# Fitting a nanobody to a blue copper protein, one variant at a time

The target is the Blue (type 1) copper domain-containing protein from Pseudomonadota: MKTIKSLLLVLGLSPMLVWAAGSMEGHASPASASKSAAGQPGKPAKVSRTVNVTMSDTMRFAPDSIQVKRGETVRFVVRNVGKVEHEMVIGTAAELKEHAQMMRSMPDAKHPTPNQITLAPGKQGTLVWQFDGPGTVEFACLVPGHFEAGMVGKVAVK

The binder is a nanobody, numbered sequentially along the chain, and the starting design is: QVQLVETGGGLVQAGGSLRLSCAASGNTSRISIMGWYRQAPGKQRELVAAIASAGVIAYADSVQGRFTISRDNAKNAVYLQMNSLTPEDTAVYFCNAKEFPERNDEEYTDYWGQGTQVTVSS

Co-folded model of the target and the binder:
């Protein structure tokens, strides 16, 4: 079978794993809500700073390297300064690779997720994210071809 | 190659539940995405749910909230818990696995199970 139906892609990165506790039904002691190493949707009232990010048709973010403190909530003001669609998706490297694989193999999927913002040319928007764990978190444009062209940035969480 | 074996189909009353299981064997080291598709009589095969090895999940709109997919990477197994079943869920359910080459320039390969019948009576 080669026909792929439209699907809604729901990233398994739900930071409120209260829903995932249902998926762990049958465990004697289900873990408390586990969180993605990439963090979770941030609360606007907890924002400690704003970072302006541009996305361009050179397949680049500016800036493409950001350092944050563990637990910090950042407001990203994201602007598409190019002539094609771009997006900013936050995740671990493995999560972004898998998300890109799903988009390639399930091209009709819709991906309304709290960890991303997709922008038409000339538009801007806001993404509020809380960085929970130490380590490296990435962000990428997963529009087909853009991730493969290296449209990726990094967030060091210390 | 990869072989997929499904279990757990059957007949159930509307409002009931079933749990499907699928295990992959063979050369599974490059299997990234596993999931479930279904095909009702006279319809095209459609995605139900998919899960990747790092936990990225997709659901069809028609099953979101009722179905839960999970994966055991050590066993190369995927599970579909189906709750609140309706007659519209009646179909043959197929396990799917997608192998992605290590290099980015190649197309993925689909592997399919034989399918298991799920019948939901009113």
């Amino acid at each position: 079978m080669k026909t792929i139906k439209s699907l809604l892609l729901v990233l398994g990165l739900s930071p409120m794993l209260v829903w995932a506790a249902g998926s762990m039904e049958g465990h004697a002691s289900p873990a408390s809500a586990s969180k993605s190493a990439a963090g979770q949707p941030g609360k606007p009232a907890k924002v400690s700073r704003t970072v302006n990010v541009t996305m361009s048709d050179t397949m680049r973010f500016a800036p493409d390297s950001i350092q944050v403190k563990r637990g910090e909530t950042v407001r990203f003001v994201v602007r598409n300064v190019g002539k094609v669609e771009h997006e900013m998706v936050i995740g671990t490297a493995a999560e972004l690779k898998e998300h890109a694989q799903m988009m390639r193999s399930m091209p009709d999927a819709k991906h309304p997720t709290p960890n991303q913002i997709t922008l038409a040319p000339g538009k801007q928007g806001t993404l509020v994210w809380q960085f929970d764990g130490p380590g490296t978190v990435e962000f990428a444009c997963l529009v087909p071809g853009h991730f493969e062209a290296g449209m990726v940035g990094k967030v060091a969480v210390k | 190659q990869v072989q997929l074996v499904e279990t757990g189909g059957g007949l159930v009353q509307a409002g009931g539940s079933l749990r499907l299981s699928c295990a992959a064997s063979g050369n599974t080291s490059r299997i990234s995405i596993m999931g479930w598709y279904r095909q009702a009589p006279g319809k095209q095969r459609e995605l139900v749910a998919a899960i990747a090895s790092a936990g990225v999940i997709a659901y069809a709109d028609s099953v979101q909230g009722r179905f839960t997919i999970s994966r055991d990477n050590a066993k190369n197994a995927v599970y579909l818990q189906m709750n609140s079943l309706t007659p519209e869920d009646t179909a043959v359910y197929f396990c799917n696995a997608k192998e992605f080459p290590e290099r980015n320039d190649e197309e993925y390969t689909d592997y399919w199970g034989q399918g298991t019948q799920v019948t939901v009576s009113s």

The structures are computed, and each outcome is a change in binding that was predicted, not measured.

1. The starting design is the first template, the design that each variant is built on and compared with until a better one takes its place. Three replacements are made together: S to T at position 32 in CDR1, A to V at position 54 in CDR2, and Y to E at position 108 in CDR3. In the template, S32 hydrogen-bonds to the target's Q101, A54 packs against A94 and makes a backbone hydrogen bond to E98, and Y108 rests on S105. How does this trio change binding to the target? It is predicted to leave binding about as it is, so the template stays. T32 keeps its bond to Q101 and adds contact with E98, V54 reaches E95 and E98 as well as A94, and E108 hydrogen-bonds to Q101 and S105. The binder also shifts slightly on the target. Valine and threonine are only a little larger than what they replace, which probably explains why they are accommodated.

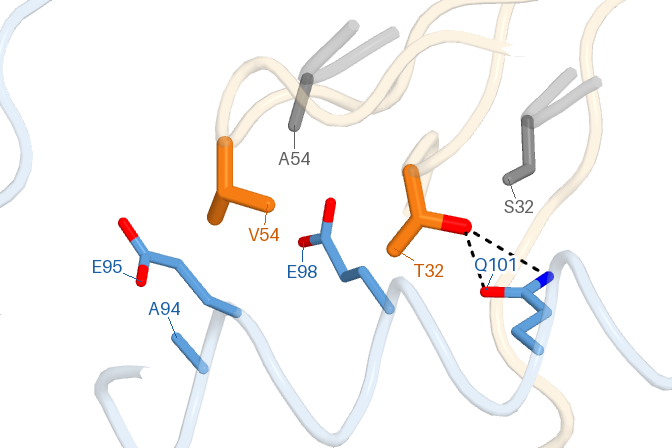
Close-up of S to T at position 32 and A to V at position 54, with the old side chains gray, the new ones orange, and the target's A94, E95, E98 and Q101 blue. Throughout, dashed lines are the polar contacts of just the one model drawn; the text follows the consensus of the predictions, so the two can differ.

2. One replacement is made on the same template: I to E at position 57, near the end of CDR2. I57 only grazes the target's L9, L11 and M102. Does the replacement raise, lower or preserve binding? It is predicted to lower it, and the template is kept. E57 makes only glancing contact, now with the target's S32, M102, K110, H111 and P112. Elsewhere the binder's own S32 exchanges its hydrogen bond to Q101 for one to E98, and K98 comes away from S105. A likely reason is that a charged side chain gains little where it finds no firm partner.

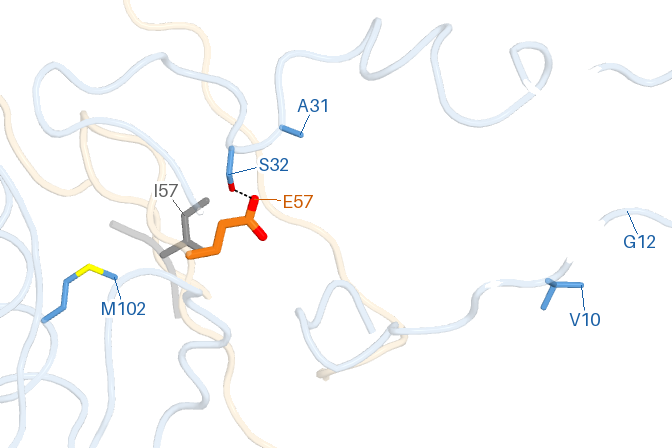
Close-up of I to E at position 57, with the target's V10, G12, A31, S32 and M102.

3. Two replacements come together: I to Q at position 33 in CDR1 and K to S at position 98 in CDR3. I33 packs on the target's Q101 and M102, and K98 lies against S105. A colleague thinks this variant binds more poorly than the template. Is that true? Yes, the prediction agrees, and by a large margin, so the template is unchanged. The model finds no reliable placement for the variant, so no new contacts can be described. One plausible cause is the polar glutamine taking the place of a nonpolar side chain against M102, but the pair cannot be separated here.

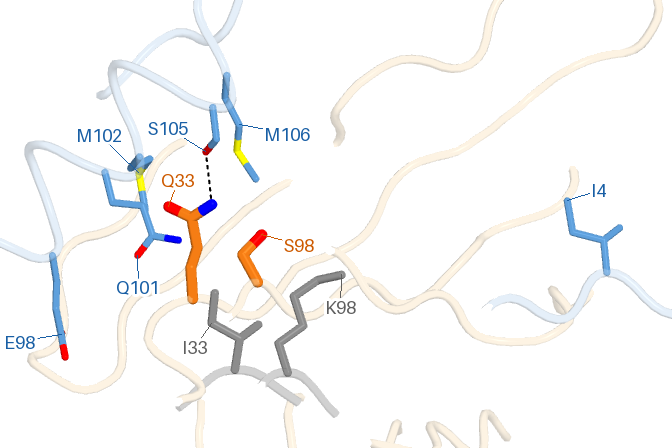
Close-up of I to Q at position 33 and K to S at position 98, with the target's I4, E98, Q101, M102, S105 and M106.

4. Position 98 is now changed alone, K to M. The template's K98 packs on the target's S105. What does the replacement do to binding? It is predicted to erode it, and the template stays. M98 still packs on S105 and adds M106, while E99 gains a backbone hydrogen bond to Q101 and F100 moves onto K97 and E98. More contacts therefore do not guarantee a better prediction. Methionine cannot hydrogen-bond to the polar residues nearby, which may be part of the cost.

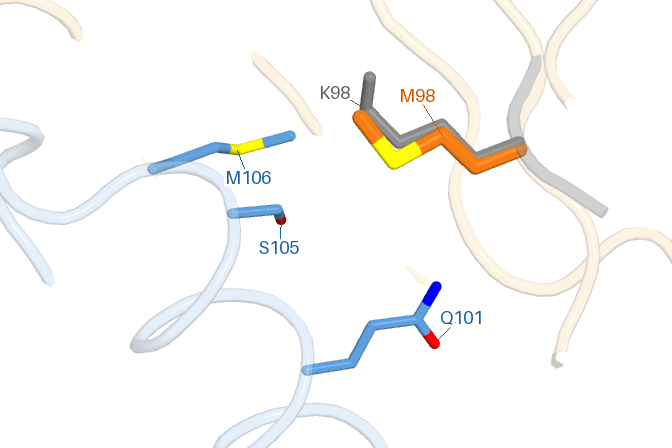
Close-up of K to M at position 98, the old binder laid onto the new pose, with the target's Q101, S105 and M106.

5. Three CDR2 replacements are made at once: S to Q at position 53, V to W at position 56, and I to N at position 57. S53 hydrogen-bonds to the target's E98 through both its backbone and its side chain, V56 packs on E95, H99 and M102, and I57 makes only light contact. Is binding raised, lowered or preserved? The prediction is that it is lowered, and severely, so the template is retained. No dependable pose emerges. Tryptophan is much bulkier than valine and may not fit against the helix, though the other two changes could share the blame.

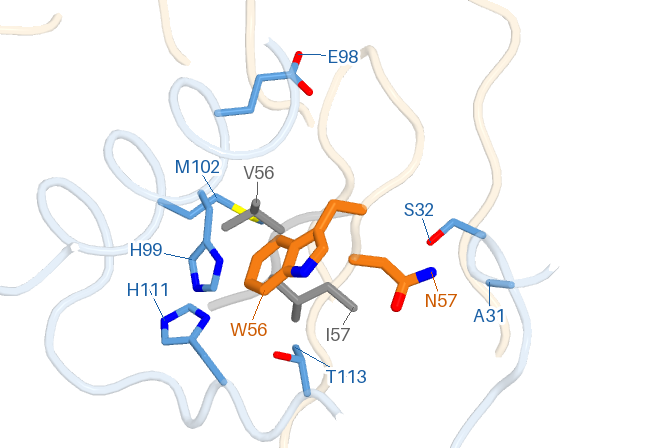
Close-up of V to W at position 56 and I to N at position 57, with the target's A31, S32, E98, H99, M102, H111 and T113.

6. The next variant carries A to V at position 52 and A to K at position 54, both in CDR2, and Y to M at position 108 in CDR3. A52 packs on the target's E98, A54 sits on A94 with a backbone hydrogen bond to E98, and Y108 covers S105. Is a colleague right to expect weaker binding than the template's? Yes, far weaker binding is predicted, and the template carries on. The variant cannot be placed with confidence. Crowding is a fair guess, since two small alanines pressed against the helix both become larger. Valine was accommodated at 54 in the first variant, but lysine is much longer.

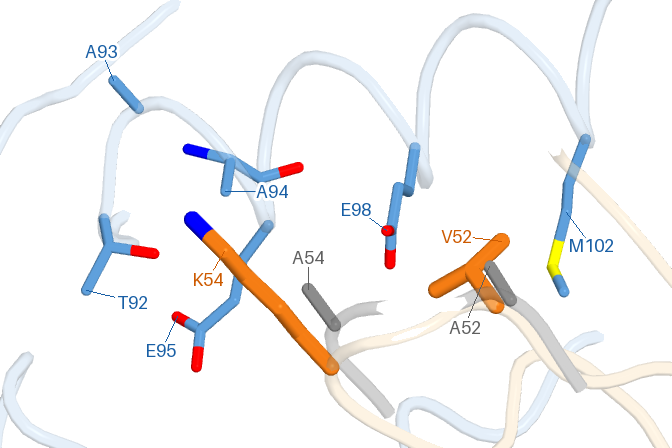
Close-up of A to V at position 52 and A to K at position 54, the variant laid onto the earlier design's pose, with the target's T92, A93, A94, E95, E98 and M102.

7. Three more CDR2 positions change: I to T at position 51, S to L at position 53, and Y to M at position 59. I51 only brushes the target's M102, S53 bonds to E98 through backbone and side chain, and Y59 pairs backbone to backbone with L8. How does binding respond? It is predicted to stay about the same, so the template does not change. T51 still only brushes M102, L53 keeps the backbone bond to E98 without the side-chain one, M59 pairs through its backbone with K110 instead, and K98 also reaches M106. Backbone bonds can survive a change of side chain, which probably softens the effect.

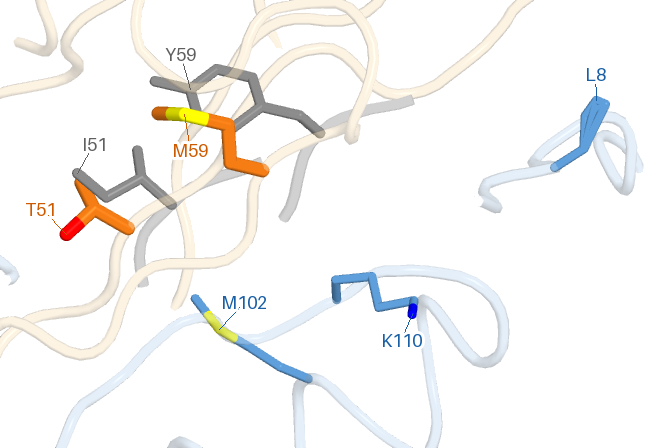
Close-up of I to T at position 51 and Y to M at position 59, with the target's L8, M102 and K110.

8. Two replacements are combined: S to T at position 32 and S to R at position 53. In the template, S32 hydrogen-bonds to the target's Q101, and S53 bonds to E98 through backbone and side chain. Does the pair raise, lower or preserve binding? It is predicted to raise it, and this variant becomes the new template. T32 now packs on E98 rather than bonding to Q101, R53 keeps its backbone bond to E98, and K98 adds contact with M106. A positive arginine near the acidic E98 is a reasonable explanation, although no salt bridge is seen and the pair is untested separately.

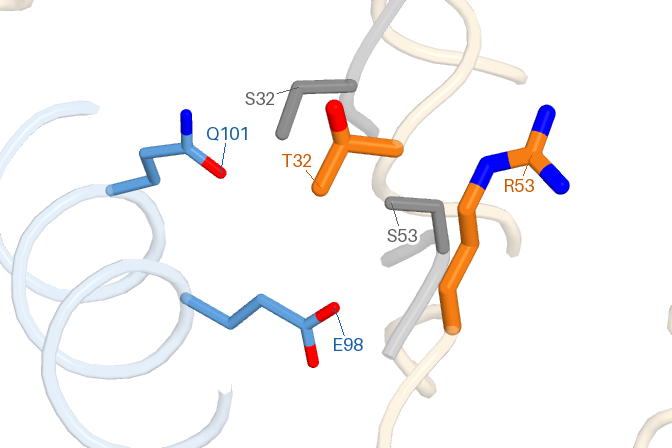
Close-up of S to T at position 32 and S to R at position 53, with the target's E98 and Q101.

9. On the new template, T becomes A at position 32 and I becomes P at position 57. T32 packs on the target's E98, while I57 lightly touches M102 and H111. Does this variant bind more poorly than the template, as a colleague believes? Yes, poorer binding is predicted, and the template remains. A32 merely grazes Q101, and P57 skims M102 and the loop from K110 to T113. Y59 gains P112, but A54 loses A94 and V56 loses E98. Alanine is smaller than threonine and cannot fill the same space, which may contribute alongside the proline.

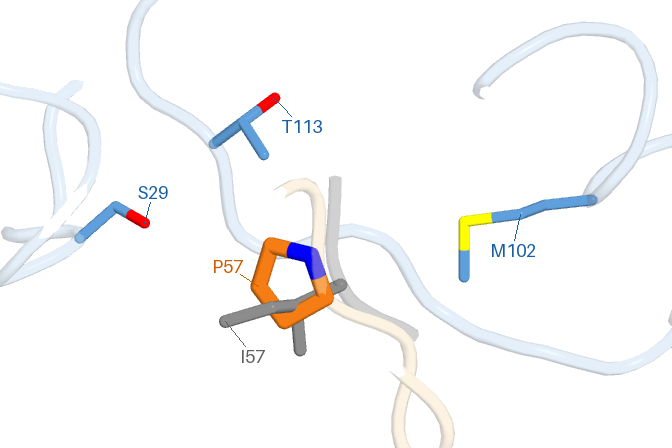
Close-up of I to P at position 57, the old binder laid onto the new pose, with the target's S29, M102 and T113.

10. Three replacements follow: G to D at position 55 and V to L at position 56 in CDR2, and F to N at position 100 in CDR3. G55 lies lightly beside the target's A31 and E98, V56 packs on E95, E98, H99 and M102, and F100 packs on Q101. What happens to binding? A steep loss is predicted, so the template is kept. The model does not settle on a trustworthy pose. Aspartate adds both bulk and negative charge beside the acidic E98, a likely problem, but the three effects are entangled.

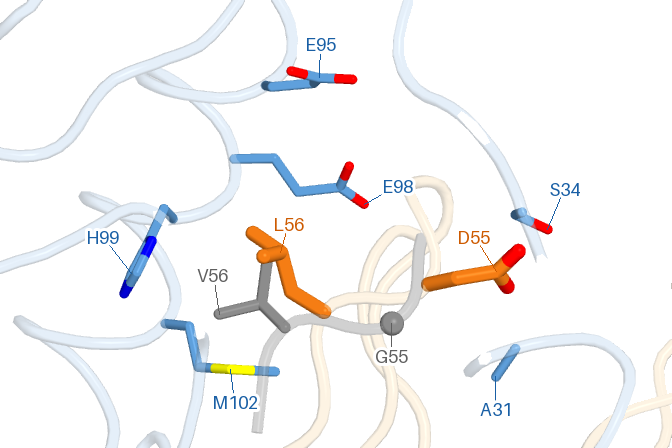
Close-up of G to D at position 55 and V to L at position 56, with the target's A31, S34, E95, E98, H99 and M102.

11. The next trio is T to Y at position 32, G to K at position 55, and F to L at position 100. T32 packs on the target's E98, G55 sits lightly by A31 and E98, and F100 packs on Q101. Is binding raised, lowered or preserved? It is predicted to be lowered, again by a wide margin, and the template holds. With no credible pose, there are no new contacts to read. Tyrosine and lysine are far larger than threonine and glycine, so crowding near E98 is a sensible suspicion, not a demonstrated cause.

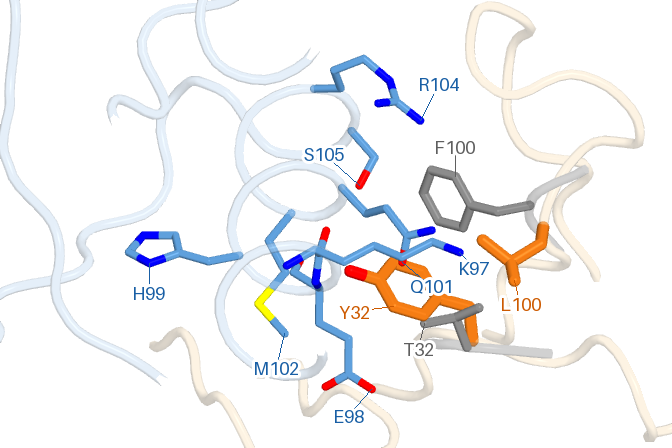
Close-up of T to Y at position 32 and F to L at position 100, the variant laid onto the earlier design's pose, with the target's K97, E98, H99, Q101, M102, R104 and S105.

12. Here A becomes Y at position 52, V becomes Y at position 56, and Y becomes L at position 108. A52 packs on the target's E98, V56 on E95, E98, H99 and M102, and Y108 on S105. A colleague suspects that the variant falls short of the template. Does it? Yes, it is expected to bind much less well, and the template stays in place. Its position on the target cannot be modelled reliably. Two bulky tyrosines where small side chains meet the helix probably crowd it, though the change at 108 may matter too.

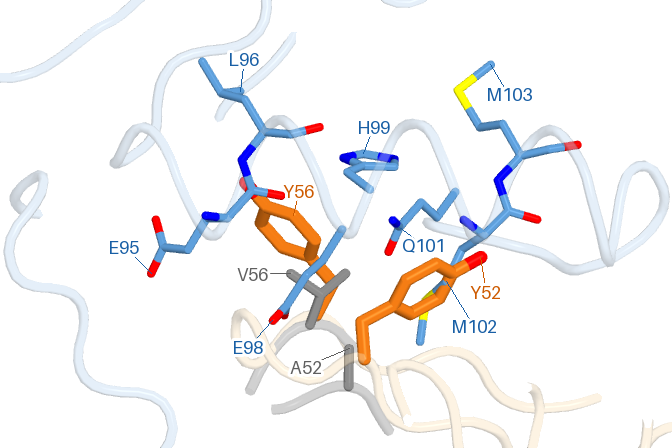
Close-up of A to Y at position 52 and V to Y at position 56, the variant laid onto the earlier design's pose, with the target's E95, L96, E98, H99, Q101, M102 and M103.

13. Three CDR3 replacements are made: K to Q at position 98, D to P at position 105, and E to D at position 106. K98 packs on the target's S105 and M106, D105 has no steady contact, and E106 only skims R104. How is binding affected? A gain is predicted, and this variant becomes the template. Q98 hydrogen-bonds to Q101 and S105, P105 packs on R104, and D106 forms a salt bridge with R104. T32 and the backbone of E99 also bond to Q101, while F100 moves from Q101 to K97. I33 loses M106 and V56 loses E98. The pairing of opposite charges at R104 likely helps, but no single replacement can claim the gain.

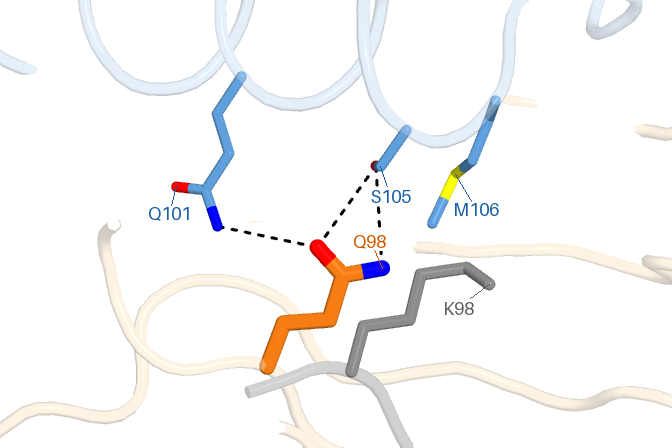
Close-up of K to Q at position 98, with the target's Q101, S105 and M106.

14. This variant has A to S at position 50 and I to Y at position 57, both in CDR2, and F to L at position 100 in CDR3. A50 packs on the target's M106, I57 lightly touches M102, K110 and H111, and F100 packs on K97. Does binding go up, go down or hold? It is predicted to go down, and the template is unchanged. S50 still packs on M106, Y57 only grazes V10 and M102, L100 slips to a faint touch on Q101, and D61 loses K110. Leucine lacks phenylalanine's broad ring, which may explain the lost contact with K97.

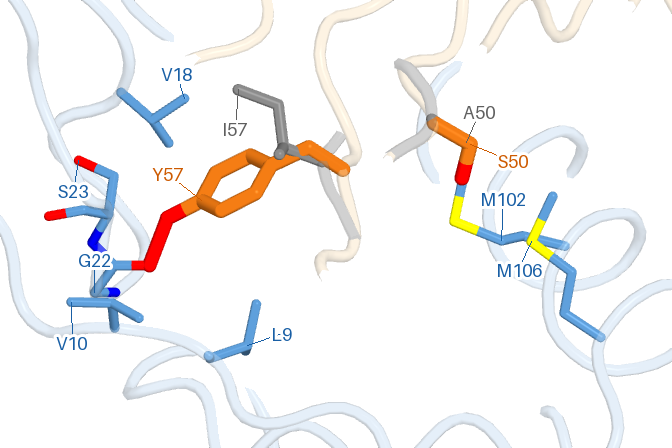
Close-up of A to S at position 50 and I to Y at position 57, the old binder laid onto the new pose, with the target's L9, V10, V18, G22, S23, M102 and M106.

15. I to E at position 57 returns, alone, on the current template. Here I57 lightly touches the target's M102, K110 and H111. Is it true, as a colleague thinks, that this variant binds more poorly than the template? No, stronger binding is predicted, and the variant is carried forward. E57 makes a backbone hydrogen bond to H111, and Y59 adds packing on P112. The same replacement was predicted to hurt the starting design, where E57 had no such bond. The surrounding changes evidently matter, but the contacts do not show how.

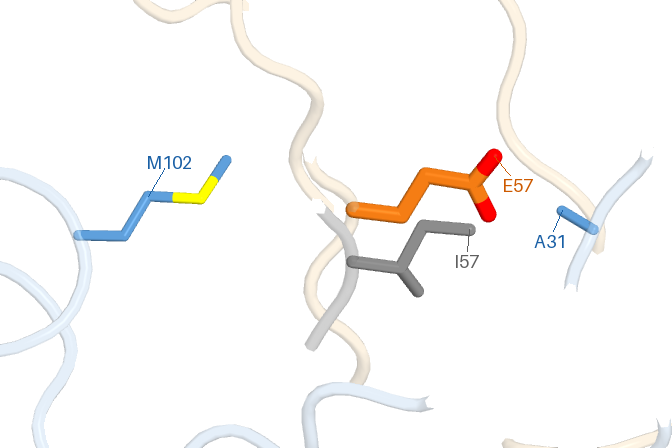
Close-up of I to E at position 57, with the target's A31 and M102.

This last variant is the overall best, predicted to bind far better than the starting design. It differs from the start by T32, R53, E57, Q98, P105 and D106, and its sequence is: QVQLVETGGGLVQAGGSLRLSCAASGNTSRITIMGWYRQAPGKQRELVAAIARAGVEAYADSVQGRFTISRDNAKNAVYLQMNSLTPEDTAVYFCNAQEFPERNPDEYTDYWGQGTQVTVSS

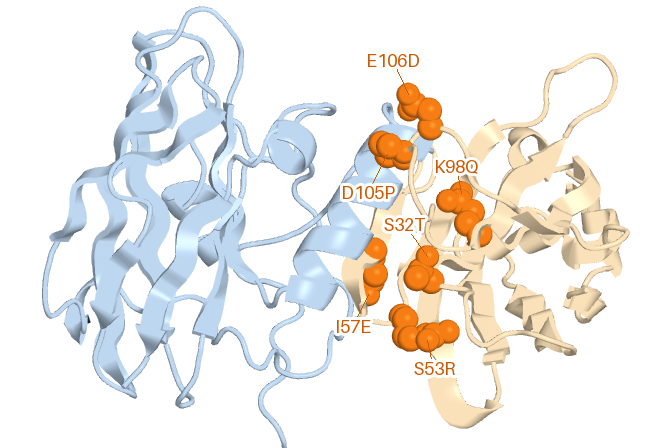
The whole final complex, with the target pale blue, the binder pale orange, and the side chains that differ from the start shown as orange spheres.

What does this target want from a binder? The predictions favor a close fit along the helical stretch from A94 to S105, with support from the neighboring loop around M106 and K110 to P112. In CDR1, they favor nonpolar I33 against Q101 and M102, and a small hydroxyl side chain at 32, where threonine reaches both E98 and Q101. In CDR2, compact side chains suit positions 52, 54 and 56. Valine is tolerated at 54, but every variant with a larger side chain at 52 or 56 fares far worse, always in company with other changes. Glycine looks safest at 55, with the same caution. Position 53 holds E98 through its backbone and accepts arginine, while 57 depends on context: glutamate is favored only in the later template.

In CDR3, the predictions favor a polar side chain at 98 that can hydrogen-bond to Q101 and S105. Glutamine does this in the best design, while methionine alone is unfavorable. An acid at 106 suits the positively charged R104, with aspartate making the salt bridge. An aromatic ring at 100 appears worth keeping, since every variant without it does worse, though never as a lone change. Y108 is a reasonable choice against S105: glutamate there is tolerated, while methionine and leucine appear only in variants that fare far worse. What the predictions advise against is bulk where CDR2 meets the helix, negative charge beside E95 and E98, and judging a replacement apart from the design that carries it.